# Reading a Tryptophan-Centered Interface

A tryptophan is the landmark of this binding site: a broad aromatic surface, with nonpolar side chains on one side and charged ones close by. The target is a FAS1 domain-containing protein from Leotiomyceta, and the sequence shown may be only one domain of it.

Target sequence: MAQPNQQPLEALADSAPAPQSASSSILSDLLPSQKRINIFAGFTRDVSSVLSRLESTSENTTLLAPLNTVLSSLPRKPWESPADYDKLGANAYSGSEGSERAAENLKRFTEAHVVCERPWEEGKKVKTLGGGEVWWETHGEEGERRIMPGKVEVEGVVGKAGNGEVWMLRGVVDFRQ

The landmark is target Trp79. Around it lie Ile39, Phe43, Leu71 and Leu106, while Lys35, Arg45, Asp46, Lys77 and Glu80 supply charge. The binder is a 71-residue minibinder that meets this surface with its first two helices.

Starting binder sequence: QDEEELEAFLDFFQDDPIDLYIYARIQLKNGGSIDFFAELFLKMMEKNPDKAEYIKELLEEILEEFEERNQ

The predicted pose of the binder on its target:
């Protein structure tokens, strides 16, 4: 005779995880273990508006994280802008002003991938932390998700925390809308 | 240091020391880990011995700038 609804052992209740080691419930603690998105995770640690949100226990986030392979294949780095090169030439990112320009571009790129709600319902148009408007829809035979308007395919959900979840992207969200 | 993360970033920079230098300067401004970037520079030097002296000069500039920021 089985006991199909047996409660967890008292040992599990008594051994509730330490805050640091076993059961992180916040995105900022989860991201370092997500090896396929290490590059984007690095960006989030250094953009204060994004990091503070990922550390917050009072805000819920859907983080749209491009895969490492996506970022490595971009024709330009996230801090590079064709408009900057057209205006300023090859030295667009040189010196103190160039460094600040690159930093602002990377900040905008990173913020464009932060959806400030979870759960995020299919078809619901939202503004990312970066101010651009996105929604997602079901696509393809397997019901895969894609981010609109750019038709960026979602490879899957990497992890879930108490303050949000991470979606792996097969492309990037355009931060120049 | 996480070797997988270091290798992911090295691949991302595609052995371009200027891109690494730009990114490192961004991270100094934002409080990023100087140890992580020093290791990236050293690994890029190891993979690119023909550029190693140039890469070393960029690293030295980063380290000097970081020291000034912390004073």
């Amino acid at each position: 005779m089985a006991q199909p609804n047996q409660q967890p052992l008292e040992a599990l209740a008594d051994s509730a995880p330490a805050p640091q080691s076993a059961s992180s419930s916040i995105l900022s603690d989860l991201l370092p273990s997500q090896k396929r998105i290490n590059i984007f995770a690095g960006f989030t640690r250094d953009v204060s508006s994004v990091l503070s949100r990922l550390e917050s226990t009072s805000e819920n986030t859907t983080l749209l994280a491009p895969l490492n392979t996506v970022l490595s294949s971009l024709p330009r780095k996230p801090w590079e802008s064709p408009a900057d090169y057209d205006k300023l030439g090859a030295n667009a990112y040189s010196g103190s002003e160039g460094s600040e320009r690159a930093a602002e571009n990377l900040k905008r790129f990173t913020e464009a991938h932060v959806v400030c709600e979870r759960p995020w319902e299919e078809g619901k148009k939202v503004k990312t932390l970066g101010g651009g408007e996105v929604w997602w829809e079901t696509h393809g035979e397997e019901g895969e998700r894609r981010i609109m308007p750019g038709k960026v395919e979602v490879e899957g959900v990497v992890g879930k925390a108490g303050n949000g979840e991470v979606w792996m992207l097969r492309g990037v969200v355009d931060f120049r809308q | 240091q996480d070797e997988e993360e270091l290798e992911a970033f090295l691949d991302f920079f595609q052995d371009d020391p200027i891109d690494l230098y730009i990114y490192a300067r961004i991270q100094l401004k934002n409080g990023g880990s100087i140890d992580f970037f020093a290791e990236l520079f050293l690994k890029m030097m190891e993979k690119n011995p023909d550029k190693a002296e140039y890469i070393k000069e960029l690293l030295e500039e980063i380290l000097e700038e970081f020291e000034e920021r912390n004073q």

Every structure here is a model, and every verdict on binding comes from computed interface predictions, not from a laboratory measurement. Each candidate is compared with the parent, the best design so far.

## 1. Candidate 1: positions 13, 14 and 22

The binder is changed by three edits: phenylalanine 13 to lysine, glutamine 14 to leucine, and isoleucine 22 to phenylalanine. In the parent, Phe13 and Ile22 pack against target Trp79, and the Gln14 side chain hydrogen-bonds to the backbone of target Ser72. What follows for predicted binding is severe impairment, so the parent stays. The model cannot place the new complex reliably, leaving no new contacts to read. Trading an aromatic ring for a charged lysine beside Trp79 is a plausible liability, but the three edits cannot be separated.

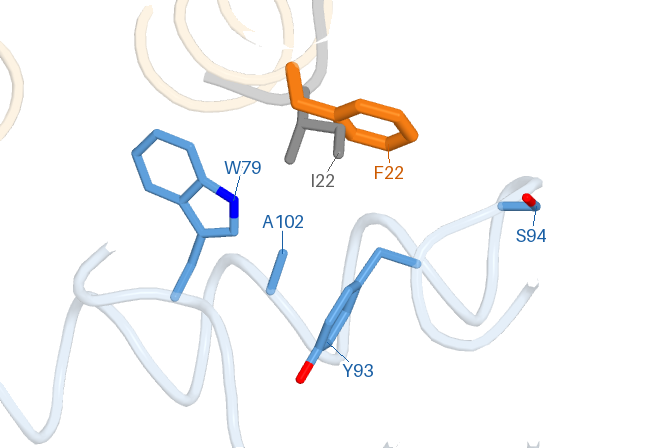
Isoleucine 22 to phenylalanine, laid onto the parent's pose, with the old side chain gray, the new one orange, and target Trp79, Tyr93, Ser94 and Ala102 blue. These views use one predicted model apiece and draw its polar contacts as dashes; the text goes by what most predictions agree on, which may be fewer bonds.

## 2. Candidate 2: positions 4, 5 and 22

The edits are glutamate 4 to aspartate, glutamate 5 to histidine, and isoleucine 22 to glutamate. Glu4 packs on target Lys35, Glu5 packs on Asn38 and forms a salt bridge with Arg45, and Ile22 rests on Trp79. The predicted outcome of the set is a large loss of binding to the target; the parent is kept. Asp4 still engages Lys35, now with a salt bridge, and His5 hydrogen-bonds to the backbone of Asn38. Glu22 touches Trp79 and Tyr93 but sits near target Glu80, where repulsion between like charges may contribute to the loss.

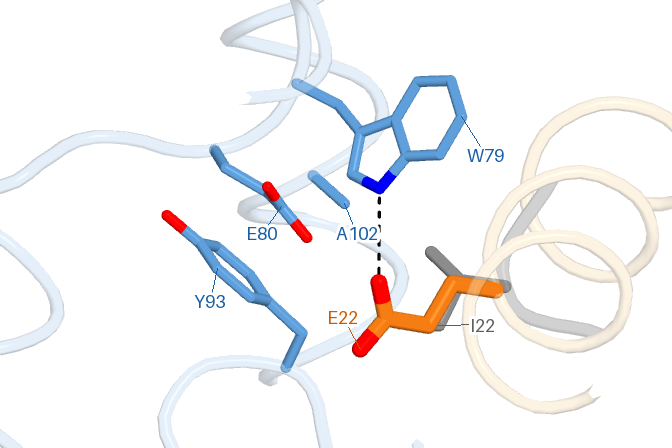
Isoleucine 22 to glutamate, with target Trp79, Glu80, Tyr93 and Ala102.

## 3. Candidate 3: position 19

A single edit turns aspartate 19 to glutamate. Asp19 packs on target Lys77 and Trp79 and pairs its charge with Lys77, though target Glu80 is close. The edit is predicted to favor complex formation, a plain improvement, and this candidate becomes the new parent. Glu19 still packs on Lys77, gives up the salt bridge, and hydrogen-bonds to Trp79; elsewhere, binder Arg25 gains a hydrogen bond to target Ser99. The longer acid may simply reach Trp79 better.

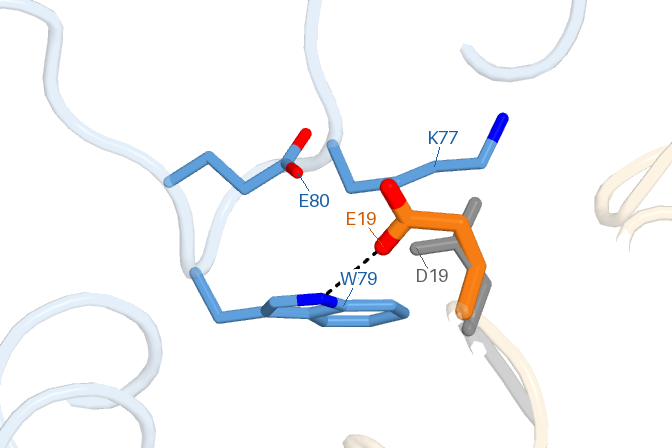
Aspartate 19 to glutamate, with target Lys77, Trp79 and Glu80.

## 4. Candidate 4: positions 2, 4 and 14

The edits are aspartate 2 to serine, glutamate 4 to aspartate, and glutamine 14 to lysine. In the parent, Asp2 and Glu4 both form salt bridges with target Lys35, and Gln14 hydrogen-bonds to the backbone of Ser72. Against the parent, the set likely ties on predicted binding, and the parent stays. Ser2 has no lasting contact and Lys14 only grazes Ser72, but Asp4 keeps its salt bridge. One acid facing Lys35 may be enough.

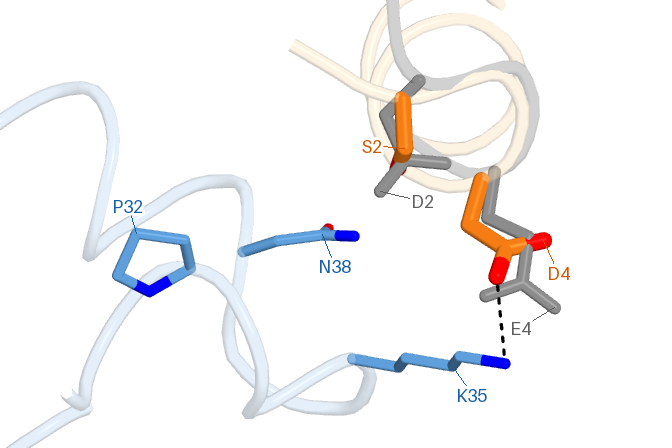
Glutamate 4 to aspartate and aspartate 2 to serine, with target Pro32, Lys35 and Asn38.

## 5. Candidate 5: position 5

Here glutamate 5 to alanine is examined alone. Glu5 packs on target Asn38 and forms a salt bridge with Arg45. Predicted binding to the target is essentially unaffected by the edit, and the parent is retained. Ala5 still packs on Asn38 but cannot pair with Arg45, which suggests that this salt bridge contributes little.

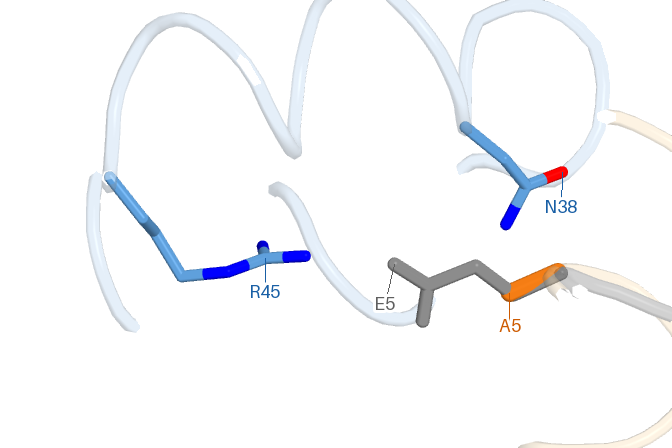
Glutamate 5 to alanine, with target Asn38 and Arg45.

## 6. Candidate 6: position 4

This candidate isolates glutamate 4 to aspartate. Glu4 packs on target Lys35 and forms a salt bridge with it. Within the binder, the change does not noticeably alter predicted affinity for the target; the parent stays. Asp4 makes the same two contacts, as expected when the negative charge is preserved.

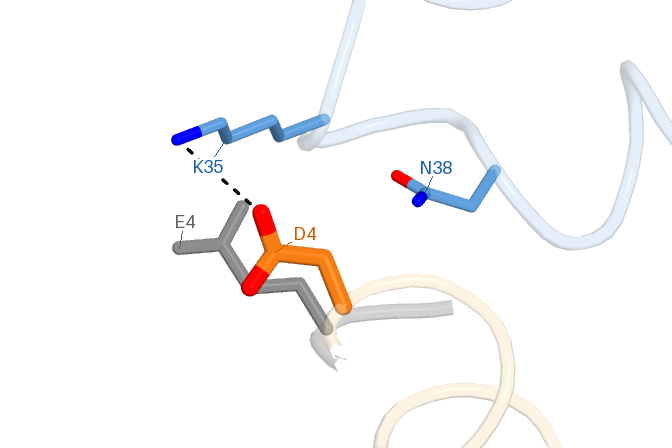
Glutamate 4 to aspartate, with target Lys35 and Asn38.

## 7. Candidate 7: positions 4, 11 and 13

The binder is changed by glutamate 4 to isoleucine, aspartate 11 to alanine, and phenylalanine 13 to isoleucine. Glu4 pairs with target Lys35, Asp11 hydrogen-bonds to Ser72, and Phe13 packs on Trp79. What follows for predicted binding is a plain impairment, and the parent is kept. Ile13 still packs on Trp79, but Ile4 has no steady partner and Ala11 hardly meets Ser72. Binder Glu5 also loses its salt bridge with Arg45, and Ala8 its packing on Ile39. Losing the charge opposite Lys35 is one likely cause among several.

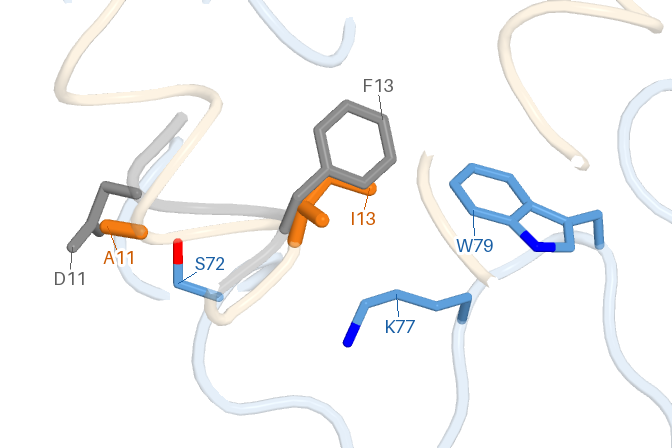
Phenylalanine 13 to isoleucine and aspartate 11 to alanine, with target Ser72, Lys77 and Trp79.

## 8. Candidate 8: positions 4, 13 and 23

The edits are glutamate 4 to leucine, phenylalanine 13 to tryptophan, and tyrosine 23 to phenylalanine. Glu4 pairs with target Lys35 and Phe13 packs on Trp79. Tyr23 packs on Phe43, Asp46, Trp79 and Leu106, and hydrogen-bonds to Asp46. The predicted outcome is a large loss of binding to the target, so the parent remains. No new contact can be read with confidence. Leucine cannot form a salt bridge with Lys35, which may be part of the cost.

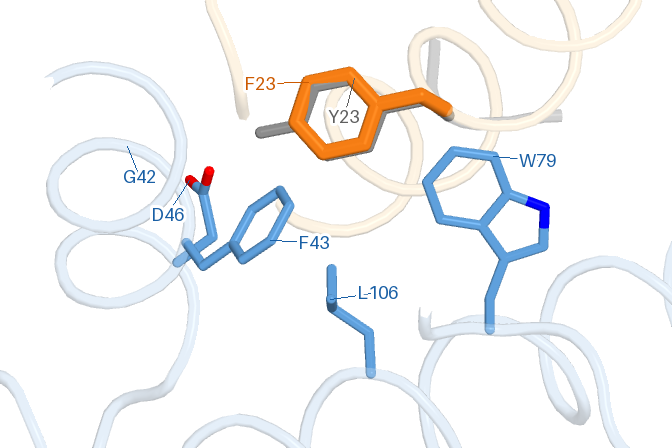
Tyrosine 23 to phenylalanine, with target Gly42, Phe43, Asp46, Trp79 and Leu106.

## 9. Candidate 9: positions 9, 12 and 26

The edits are phenylalanine 9 to valine, phenylalanine 12 to glutamate, and isoleucine 26 to phenylalanine. Phe9 packs on target Ile39. Phe12 covers Ile39, Phe43, Leu71, Lys77, Pro78 and Trp79, while its backbone hydrogen-bonds to Lys77. Ile26 packs on Trp79, Ala102, Ala103 and Leu106. Together the edits are predicted to disfavor complex formation strongly, and the parent stays. The new arrangement is too uncertain to interpret, though a charged glutamate suits a largely nonpolar surface poorly.

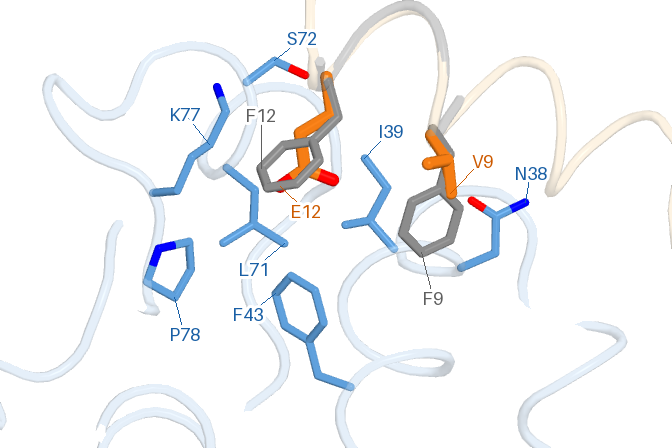
Phenylalanine 12 to glutamate and phenylalanine 9 to valine, laid onto the parent's pose, with target Asn38, Ile39, Phe43, Leu71, Ser72, Lys77 and Pro78.

## 10. Candidate 10: positions 8, 9 and 11

The edits are alanine 8 to lysine, phenylalanine 9 to aspartate, and aspartate 11 to leucine. Ala8 and Phe9 both pack on target Ile39, and Asp11 hydrogen-bonds to Ser72. Against the parent, the set likely loses heavily on predicted binding; the parent is kept. The model gives no dependable new contacts. Placing two charged side chains where Ile39 had nonpolar neighbors is a reasonable suspect.

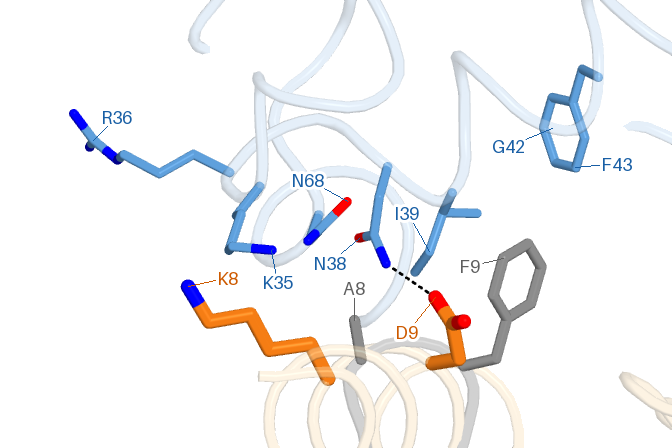
Alanine 8 to lysine and phenylalanine 9 to aspartate, with target Lys35, Arg36, Asn38, Ile39, Gly42, Phe43 and Asn68.

## 11. Candidate 11: positions 12, 23 and 26

Here phenylalanine 12 to alanine, tyrosine 23 to phenylalanine, and isoleucine 26 to arginine are examined together. Phe12 spans the nonpolar surface from target Ile39 to Trp79, Tyr23 packs on Phe43 and Trp79 and hydrogen-bonds to Asp46, and Ile26 packs on Trp79, Ala102, Ala103 and Leu106. Predicted binding is greatly diminished by the set, and the parent stays. The replacement contacts are unresolved. Alanine fills far less space than phenylalanine, and arginine brings charge to a nonpolar patch; either could matter.

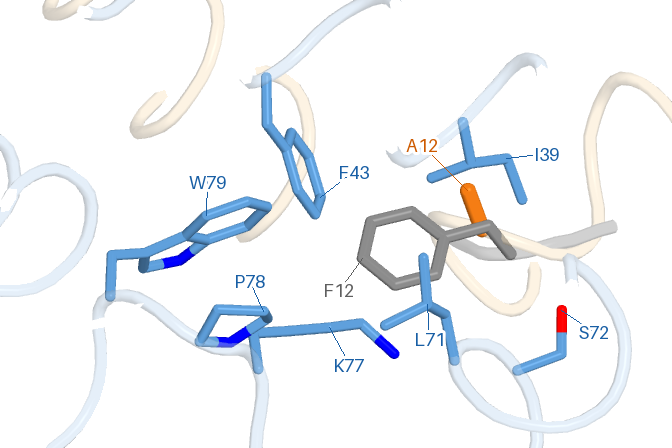
Phenylalanine 12 to alanine, laid onto the parent's pose, with target Ile39, Phe43, Leu71, Ser72, Lys77, Pro78 and Trp79.

## 12. Candidate 12: positions 5, 19 and 29

The edits are glutamate 5 to leucine, glutamate 19 to aspartate, and lysine 29 to valine. Glu5 packs on target Asn38 and pairs with Arg45, Glu19 packs on Lys77 and hydrogen-bonds to Trp79, and Lys29 packs on Glu100. Within the binder, these changes leave predicted affinity for the target about the same; the parent is retained. Leu5 keeps Asn38, Asp19 exchanges the Trp79 hydrogen bond for a salt bridge with Lys77, and Val29 packs on Ser99, Glu100 and Ala103. Gains and losses may offset one another.

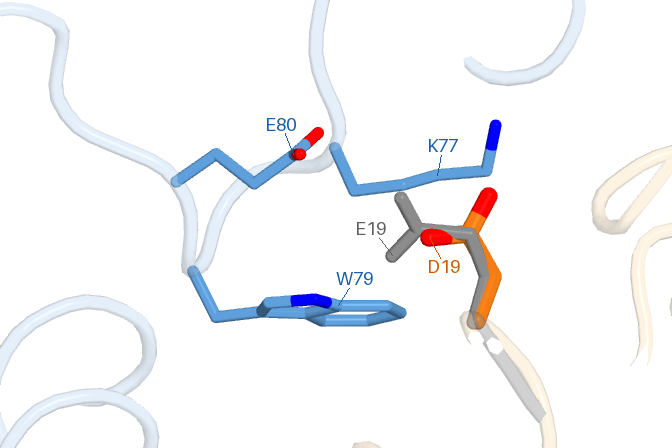
Glutamate 19 to aspartate, with target Lys77, Trp79 and Glu80.

## 13. Candidate 13: positions 5, 12 and 25

The binder is changed by glutamate 5 to glutamine, phenylalanine 12 to leucine, and arginine 25 to glutamine. Glu5 pairs with target Arg45, Phe12 covers the nonpolar surface, and Arg25 hydrogen-bonds to Ser99 and the backbone of Gly95. What follows is no clear net effect on predicted binding, and the parent stays. Gln5 hydrogen-bonds to the Asn38 backbone, and Gln25 keeps only Ser99. Leu12 still packs on Ile39, Phe43, Leu71 and Trp79, so a nonpolar side chain may suffice there without a ring.

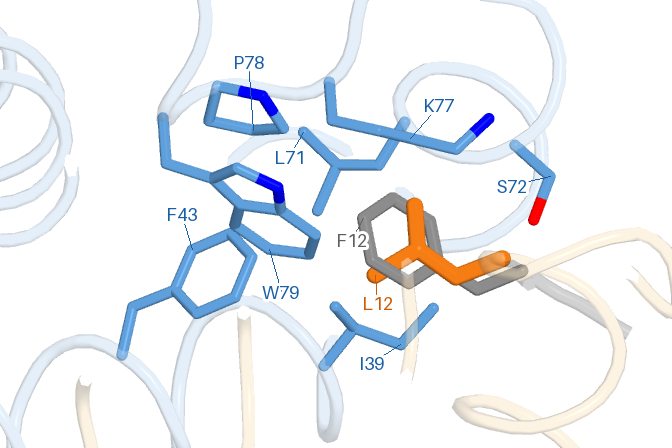
Phenylalanine 12 to leucine, with target Ile39, Phe43, Leu71, Ser72, Lys77, Pro78 and Trp79.

## 14. Candidate 14: positions 4, 9 and 12

The edits are glutamate 4 to aspartate, phenylalanine 9 to leucine, and phenylalanine 12 to methionine. Glu4 pairs with target Lys35, Phe9 packs on Ile39, and Phe12 lies across the nonpolar surface. The predicted outcome is a plain gain in binding to the target, and this candidate becomes the new parent. Asp4 and Leu9 keep their predecessors' contacts. Met12 packs on Ile39, Leu71, Ser72 and Lys77, but no longer on Phe43 or Trp79. Binder Phe13 adds Lys77 and Gln27 the Gly42 backbone, while Gln14, Tyr23 and Arg25 each lose a hydrogen bond. This mixed ledger does not explain the gain. Since the aspartate edit alone is neutral, the other two probably matter more.

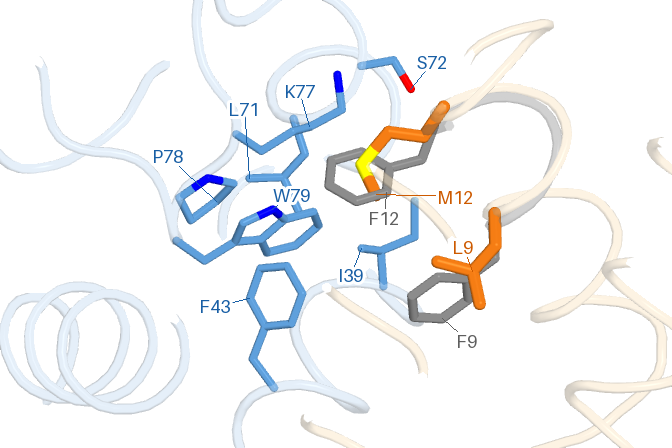
Phenylalanine 12 to methionine and phenylalanine 9 to leucine, with target Ile39, Phe43, Leu71, Ser72, Lys77, Pro78 and Trp79.

## 15. Candidate 15: positions 22, 29 and 43

The edits are isoleucine 22 to threonine, lysine 29 to valine, and lysine 43 to arginine. Ile22 packs on target Trp79 and Tyr93, Lys29 only brushes Glu100, and Lys43 has no steady contact. Together they are predicted to disfavor complex formation, a plain loss, and the parent stays. Thr22 keeps Trp79 but not Tyr93. Val29 gains Ser99, Glu100 and Ala103, Arg25 regains Ser99, and Arg43 remains without a partner; Gln27 loses the Gly42 backbone. The smaller, more polar threonine may cover the aromatic surface less well.

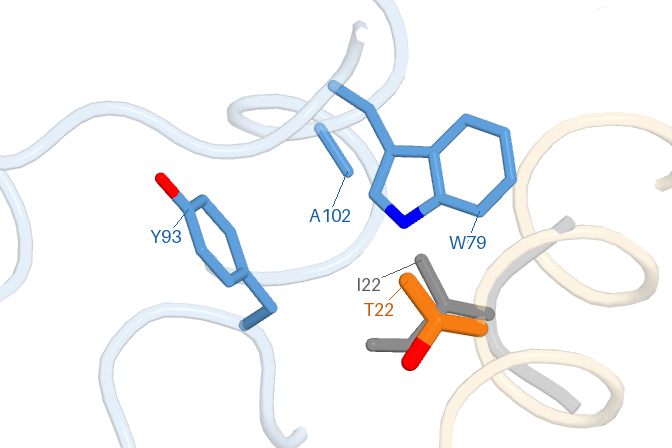
Isoleucine 22 to threonine, with target Trp79, Tyr93 and Ala102.

## 16. Candidate 16: positions 22, 27 and 62

The edits are isoleucine 22 to threonine, glutamine 27 to arginine, and isoleucine 62 to valine. Ile22 packs on target Trp79 and Tyr93, Gln27 hydrogen-bonds to Asp46 and the Gly42 backbone, and Ile62 has no steady contact. Against the parent, the set likely loses on predicted binding, by a plain margin, and the parent is kept. Thr22 again loses Tyr93, and Val62 touches nothing. Arg27 forms a salt bridge with Asp46 but sits near Arg45, whose like charge may offset that benefit.

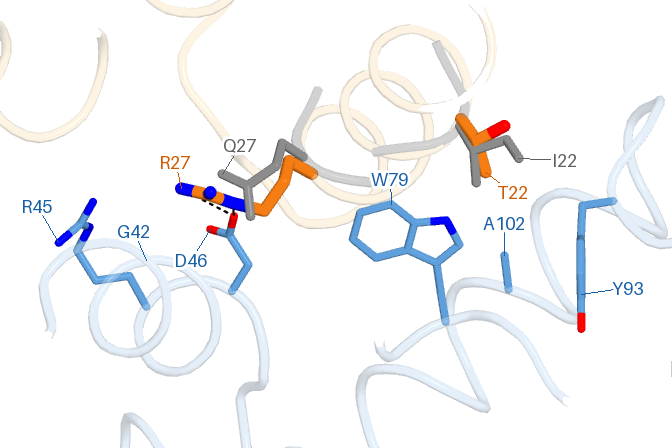
Glutamine 27 to arginine and isoleucine 22 to threonine, with target Gly42, Arg45, Asp46, Trp79, Tyr93 and Ala102.

## The best design

Candidate 14 is the overall best, with a plain predicted improvement over the start. It carries four edits: glutamate 4 to aspartate, phenylalanine 9 to leucine, phenylalanine 12 to methionine, and aspartate 19 to glutamate.

Final binder sequence: QDEDELEALLDMFQDDPIELYIYARIQLKNGGSIDFFAELFLKMMEKNPDKAEYIKELLEEILEEFEERNQ

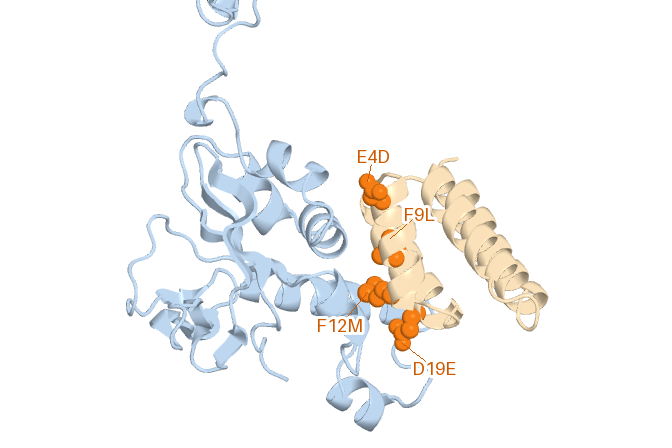
The whole final complex, with the target pale blue, the binder pale orange, and the side chains that differ from the start shown as orange spheres.

## What this target wants from a binder

The predictions favor a nonpolar core around target Trp79. Binder positions 22 and 26 are best left as isoleucine: every set that replaces either one loses, though always in company with other edits. Position 13 is best kept as phenylalanine and position 23 as tyrosine, with the same caution. Position 12 accepts leucine or methionine, whereas the sets with alanine or glutamate there fail badly. Position 9, facing Ile39, does well as leucine, while valine and aspartate appear only in losing sets.

At the rim, position 4 wants an acid for target Lys35; aspartate and glutamate serve equally, and the sets with isoleucine or leucine lose. Position 19 favors glutamate over aspartate when tested alone, though a mixed set containing the reversal ties. Position 5 is forgiving: alanine alone is neutral, and leucine and glutamine appear in sets that tie.

What to avoid, on these predictions, is charge set against the nonpolar core, an acid at position 22 near target Glu80, and the loss of all negative charge opposite Lys35. Where edits came together, these remain working hypotheses, best tested one edit at a time.